Interviewer: What surface does this 82-residue minibinder cover on its target, an adenosylmethionine decarboxylase from the DPANN group?

The target sequence is: MKMGMGTHLLVNLYGCPVELLKKSKLVLKLLNETVKEAKLHKVGESEHQFKPYGATAFVLLAESHISIHTWPEKNGMAALDIFTCGKEGDAYEAFKVLTKKFKPTKIEIKRVKR

The starting binder is: DDPITLKFYALAEFIFDTFPEPTEDVQYLQYLLFQMMIVHDDIKAAAKKGDTKKIKKLLKLGKKYFKKFVKLFKKLMKEHNQ

Modelled complex:
Amino acid sequence: MKMGMGTHLLVNLYGCPVELLKKSKLVLKLLNETVKEAKLHKVGESEHQFKPYGATAFVLLAESHISIHTWPEKNGMAALDIFTCGKEGDAYEAFKVLTKKFKPTKIEIKRVKR
Amino acid sequence: DDPITLKFYALAEFIFDTFPEPTEDVQYLQYLLFQMMIVHDDIKAAAKKGDTKKIKKLLKLGKKYFKKFVKLFKKLMKEHNQ
């Protein structure tokens, strides 16, 4: 068993309010708020706006990354990965804050120990 | 982190270790767990403000999530031990 490289959460969100998922700048803003509230250390970011709506965004962390891709047209669907290699629980804290921001009604989550 | 938050993290780890297959029930169990974590954080914030009315509302919400969680957790543990 591999020890100690970090926690990787593979996340699907469903039923998010569609307006939160349409524009890449808002999606990135919500990711940045998640990083700040989870007390993670941001070192970079990028985003891409799809037409007519939908986004890819990511935040580069000193402790790895958070990424998201959204499908507002698919009943508020989003896919994320959260990788942290800092303190145990960092990925769970980020996921917790993220669900408050994106307000899904259903989640799917898989953990990979790295 | 406070002792209750650490217990939530430990419980999340236990669920991932015990139920690696992402069935619908397991996913709902994790959803309920994270809702309880959020309620816990919100209770802490309301307590710092002395907002007792909000604390009472949040305790009621937390109890609702906890009942659903325990019921589903017992079901899944029974199935796992078969």

Designer: Two binder helices lie across a target helix and the neighbouring strand, covering aromatic and aliphatic side chains bordered by charged ones. Every structure and effect on binding here is a computed prediction, not a measurement.

Interviewer: In the binder's first helix, Glu13 hydrogen-bonds to target Tyr92 and forms salt bridges with Arg111 and Lys113, but sits near the like-charged Glu88. Assume E13V is introduced. Is binding predicted to drop?

Designer: Yes, it's predicted to drop. The binder's placement is too uncertain to describe new contacts. Valine cannot hydrogen-bond through its side chain, which probably suits these polar surroundings poorly.

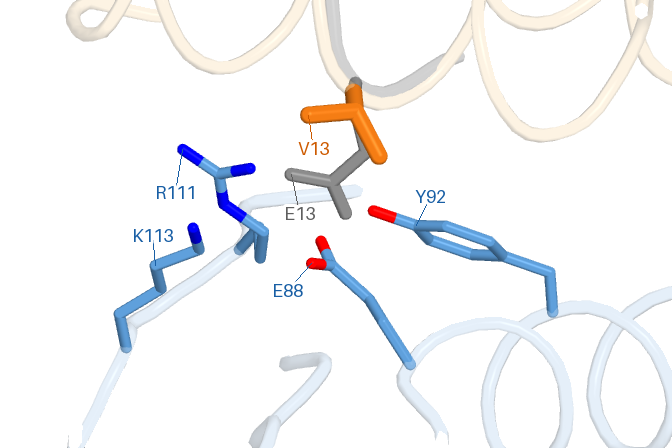
E13V is shown with target Glu88, Tyr92, Arg111 and Lys113, with the old side chain gray, the new one orange and target residues blue. Each close-up shows one of several predicted models, with close polar atoms joined by dashes; the text goes by what most predictions agree on, which may be fewer bonds.

Interviewer: In the second helix, binder Ile38 rests against target Lys100. True or false: I38D weakens predicted binding.

Designer: True. Asp38 forms a salt bridge with Lys100, but among other shifts, the binder loses contacts with target Lys113 and Ile107. An exposed charge pair may be poor compensation for nonpolar packing along the lysine's carbon chain.

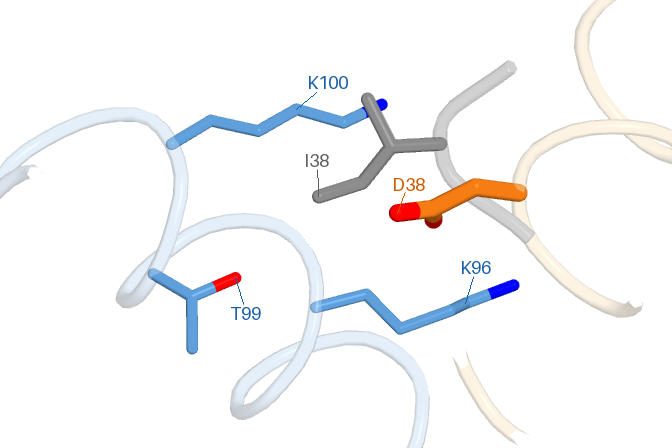
I38D is shown with target Lys96, Thr99 and Lys100.

Interviewer: Back to binder Glu13, among target Glu88, Tyr92, Arg111 and Lys113. Would E13S make the binder better?

Designer: Probably, yes, and this variant becomes the working design. Ser13 gives up the salt bridges but hydrogen-bonds to Glu88 and Arg111, also reaching Arg111 through a backbone hydrogen bond. Serine and valine both remove the likely repulsion from Glu88, so serine's small size and hydroxyl may make the difference.

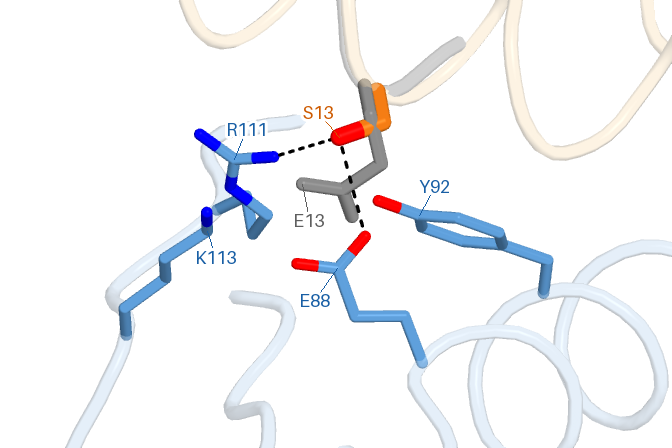
E13S is shown with target Glu88, Tyr92, Arg111 and Lys113.

Interviewer: Binder Phe34, in the second helix, nestles against target Tyr92, Phe95 and Lys96. With F34Q, is binding predicted to fall?

Designer: Yes, sharply. Of those three partners, Gln34 keeps only Phe95. A flexible, polar amide seems a poor substitute for a broad ring that covers two aromatic residues and a lysine's stem.

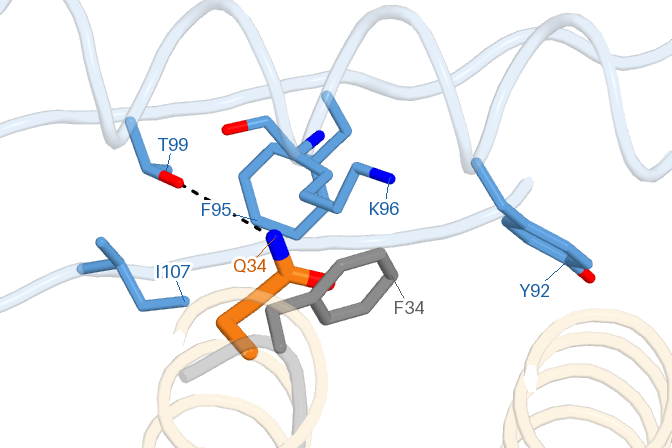
F34Q is shown with target Tyr92, Phe95, Lys96, Thr99 and Ile107.

Interviewer: One turn away, binder Tyr31 leans on target Ile107. True or false: with Y31F, predicted binding falls below the working design's.

Designer: False; it's predicted to bind better, so Y31F is carried forward with E13S. Phe31 keeps Ile107 and adds target Thr105. Without the hydroxyl, the ring may settle more easily against the strand.

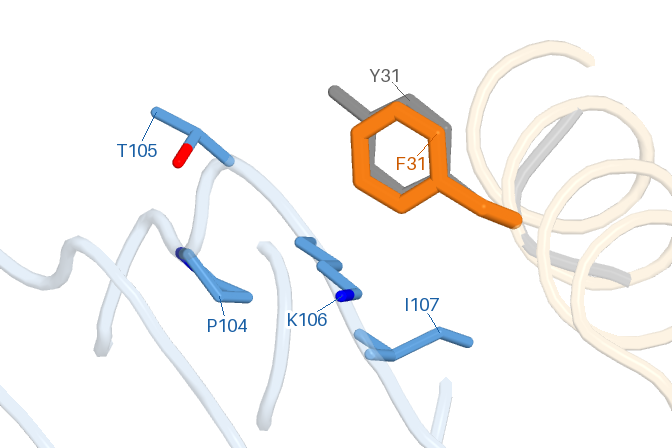
Y31F is shown with target Pro104, Thr105, Lys106 and Ile107.

Interviewer: Binder Gln27, early in the second helix, touches target Glu108 and Ile109 and hydrogen-bonds to the Ile109 backbone. Would Q27V improve the binder?

Designer: Probably not; it looks far worse. Val27 retains only the Glu108 contact, and binder Phe31 loses target Thr105. The likely cost is the hydrogen bond, since an exposed strand backbone offers polar groups that valine's side chain cannot satisfy.

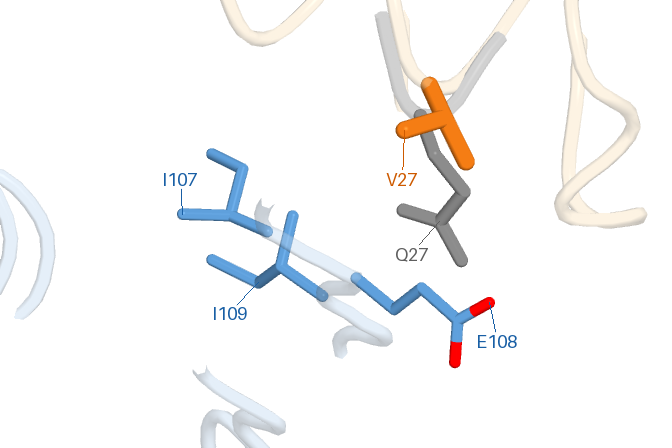
Q27V is shown with target Ile107, Glu108 and Ile109.

Interviewer: Suppose F34R replaces the binder ring lying against target Tyr92, Phe95 and Lys96. Is binding predicted to drop?

Designer: Yes, by a wide margin. No reliable arrangement of the complex emerges, so any explanation is tentative. Arginine would bring a positive charge onto a largely nonpolar patch, next to the positive Lys96.

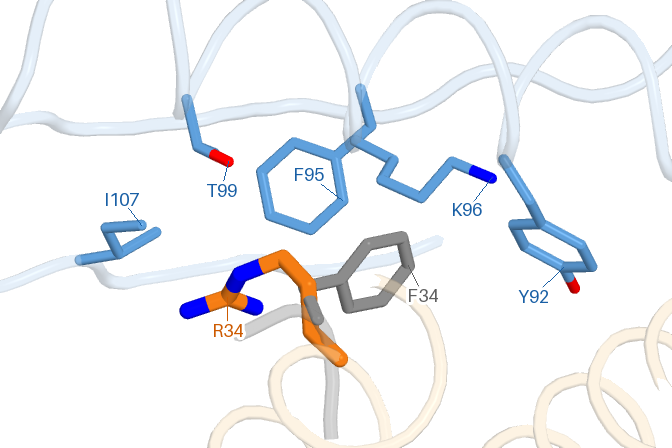
F34R is shown with target Tyr92, Phe95, Lys96, Thr99 and Ile107.

Interviewer: Q27I puts a larger hydrophobic residue than valine where binder Gln27 meets target Glu108 and bonds to the Ile109 backbone. True or false: predicted binding suffers.

Designer: True, and greatly. Ile27 touches only Glu108, while binder Phe31 loses both target Thr105 and Ile107. Extra nonpolar bulk apparently cannot replace the hydrogen bond, and may disturb the packing nearby.

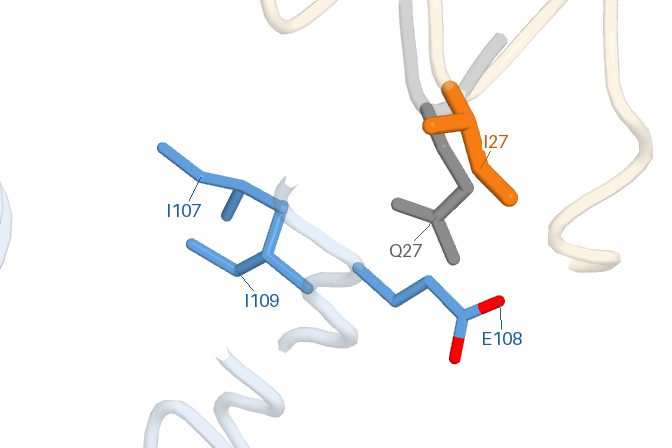
Q27I is shown with target Ile107, Glu108 and Ile109.

Interviewer: Binder Ala12, in the first helix, sits against target Tyr92. Would A12K make a better binder?

Designer: Probably not; it looks much worse. The modelled complex is too uncertain to read contacts from. Alanine's methyl group may let the helix approach Tyr92 closely, leaving little room for a long, charged side chain.

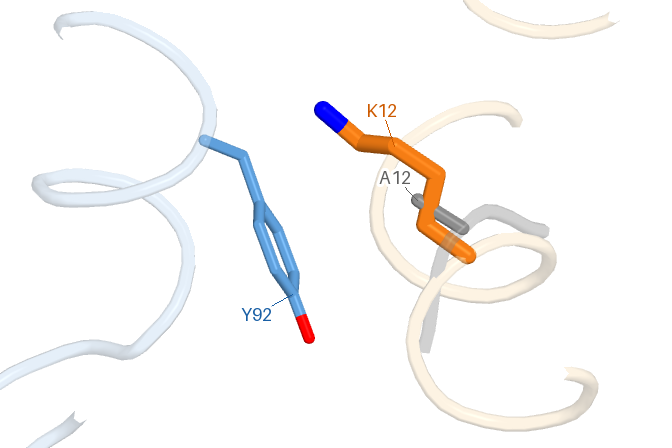
A12K is shown with target Tyr92.

Interviewer: Assume F34D puts an acid in place of binder Phe34, against target Tyr92, Phe95 and Lys96. Is binding expected to decline?

Designer: Yes, steeply. Asp34 touches Phe95 and hydrogen-bonds to target Thr99, but loses Tyr92 and Lys96. With neutral polar, positive and negative replacements all faring badly, the site appears to need a large hydrophobic surface.

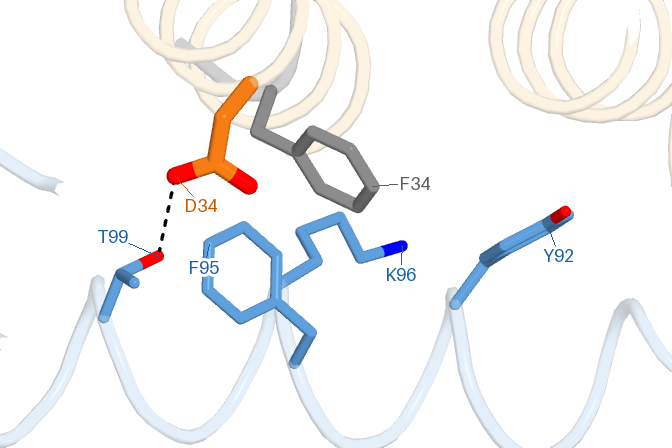
F34D is shown with target Tyr92, Phe95, Lys96 and Thr99.

Interviewer: Binder Tyr9, in the first helix, covers target Gly89 and Tyr92 and hydrogen-bonds to Glu93. True or false: Y9H is predicted to bind less well than the working design.

Designer: False; predicted binding improves, and Y9H joins the working design. His9 preserves those interactions and also lies against Glu93. Its smaller ring may fit the target helix more snugly while still supplying a hydrogen bond.

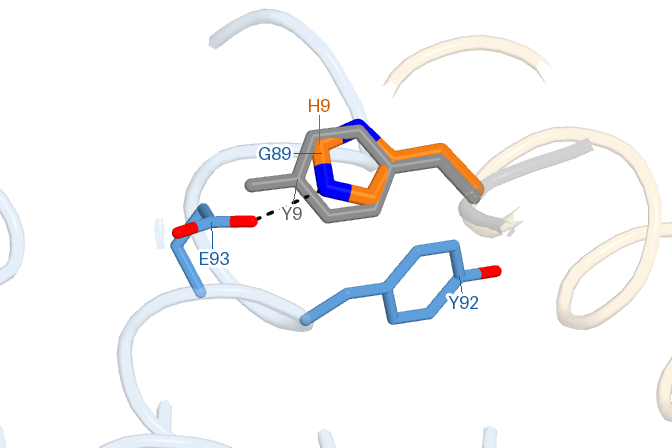
Y9H is shown with target Gly89, Tyr92 and Glu93.

Interviewer: Binder Ile38 now contacts both target Lys96 and Lys100. Would I38Q help?

Designer: Probably not; it looks worse. Gln38 touches the same two lysines, so its contacts alone don't explain the result. Together with I38D, it suggests that this position prefers a nonpolar side chain, even though its neighbours have charged tips.

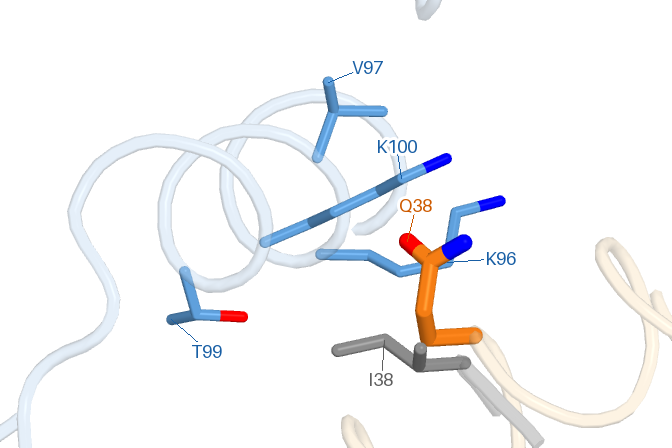
I38Q is shown with target Lys96, Val97, Thr99 and Lys100.

Interviewer: Binder Phe16, in the first helix, reaches target Leu9, Tyr92, Ile109, Lys110 and Arg111. If F16D is introduced, is binding predicted to drop?

Designer: Yes, heavily. Asp16 gains a salt bridge with Arg111 and a hydrogen bond to its backbone, but loses the other four partners. Those polar gains probably cannot replace a ring that spans the target's helix and strands.

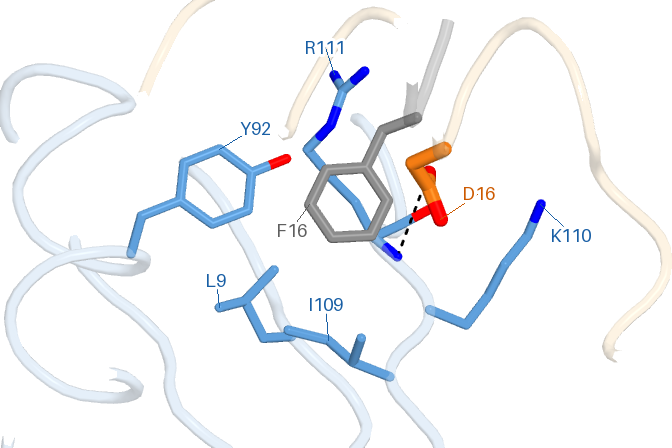
F16D is shown with target Leu9, Tyr92, Ile109, Lys110 and Arg111.

Interviewer: Binder Phe31 lies over target Thr105 and Ile107. True or false: the mutation F31N lowers predicted binding.

Designer: True. Asn31 only grazes Ile107, and binder Gln30 loses its contact with target Ile109. A short polar side chain probably covers too little of this stretch, consistent with phenylalanine being the most favored of the three residues compared here.

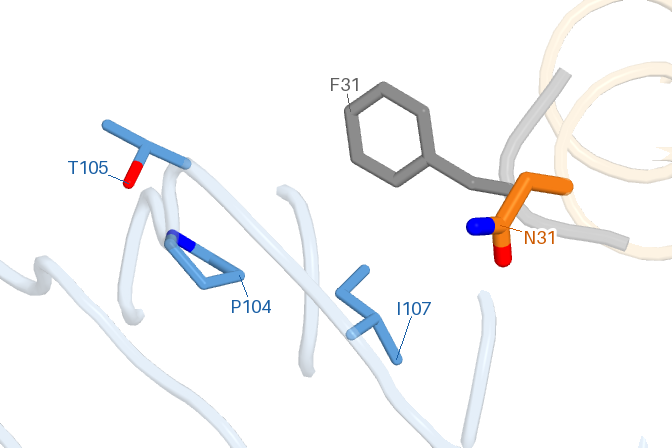
F31N is shown with target Pro104, Thr105 and Ile107.

Interviewer: Binder Pro20, in the loop between the two helices, just brushes target Lys110. Would P20Q make the binder better?

Designer: Probably not; it looks about the same, and the working design keeps proline. Gln20 finds no consistent partner, and binder Glu21 loses its salt bridge with Lys110. This loop position seems to contribute little to the interface.

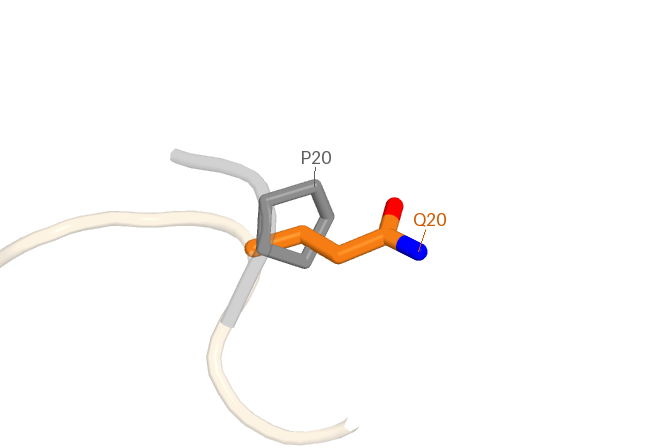
P20Q is shown with no target residue close enough to be drawn.

Interviewer: Assume A12Y puts a ring where binder Ala12 meets target Tyr92. Is binding predicted to weaken?

Designer: Yes, severely. Tyr12 still touches Tyr92, but binder Ser13 stops packing against that ring and hydrogen-bonds to it instead of target Arg111. Binder Gln27 also loses its bond to the target backbone. As with lysine, the added bulk probably keeps the binder from seating closely.

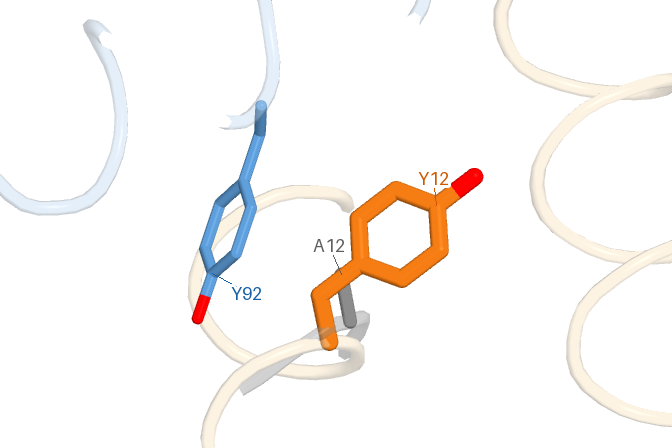
A12Y is shown with target Tyr92.

Interviewer: With Y9H now in place, binder Gln27 still touches target Glu108 and bonds to the Ile109 backbone. True or false: Q27V reduces predicted binding in this setting.

Designer: True, again by a lot. Val27 makes only glancing contact with target Ile107, and binder Phe16 loses target Leu9 and Lys110. The hydrogen bond to the strand is missing in both settings, making its loss the likeliest cause.

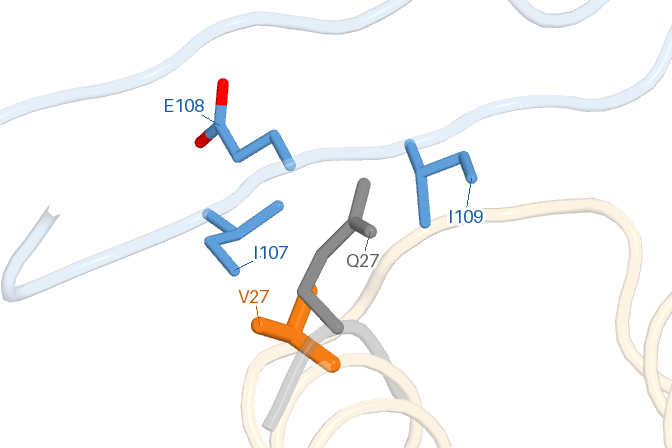
Q27V is shown in the His9 design with target Ile107, Glu108 and Ile109.

Interviewer: Q27N shortens that same binder glutamine, beside target Glu108 and Ile109, by one carbon. Would it improve the binder?

Designer: Probably, yes, and it is carried forward. Asn27 keeps both the Glu108 contact and the hydrogen bond to the Ile109 backbone. Unchanged contacts don't explain the gain, though a shorter amide may give up less flexibility to make the same bond.

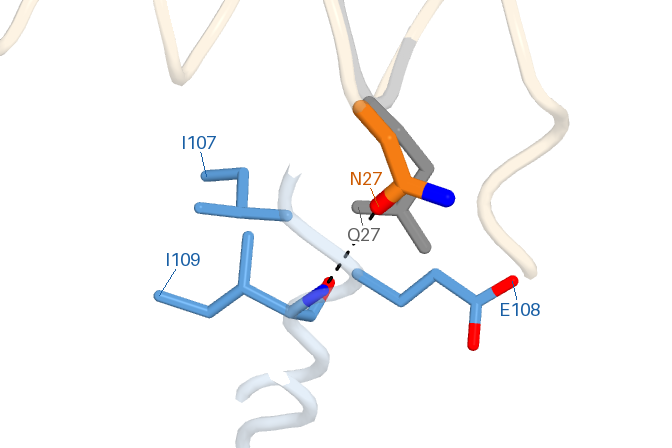
Q27N is shown with target Ile107, Glu108 and Ile109.

Interviewer: Which design ranks best overall?

Designer: The one carrying Y9H+E13S+Q27N+Y31F. It is predicted to bind far better than the start, and its interface is modelled with confidence.

Its sequence is: DDPITLKFHALASFIFDTFPEPTEDVNYLQFLLFQMMIVHDDIKAAAKKGDTKKIKKLLKLGKKYFKKFVKLFKKLMKEHNQ

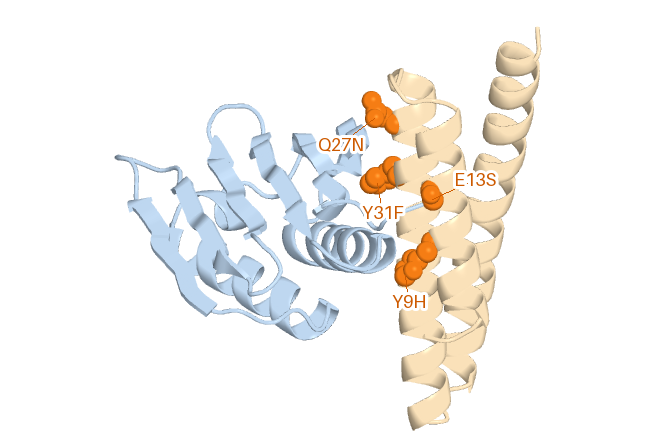
The whole final complex is shown with the target pale blue, the binder pale orange and the side chains that differ from the start as orange spheres.

Interviewer: What does this target want from a binder?

Designer: The predictions favor a hydrophobic centre, with binder Phe16 and Phe34 around target Tyr92, binder Phe31 on the strand and binder Ile38 along the target's lysines. Position 12 does best as a small alanine.

Around that centre, they favor compact hydrogen-bonding side chains on the binder: His9 for target Glu93, Ser13 for target Glu88 and Arg111, and Asn27 for the target's Ile109 backbone. Binder Asp17, Glu21, Glu24, Asp41 and Asp42 pair with the target's positive charges, though no variant isolates their worth.

They argue against bulk at binder position 12, branched nonpolar residues at 13 or 27, and trading hydrophobic packing at 16, 31, 34 or 38 for polar groups, even when the trade brings a new salt bridge.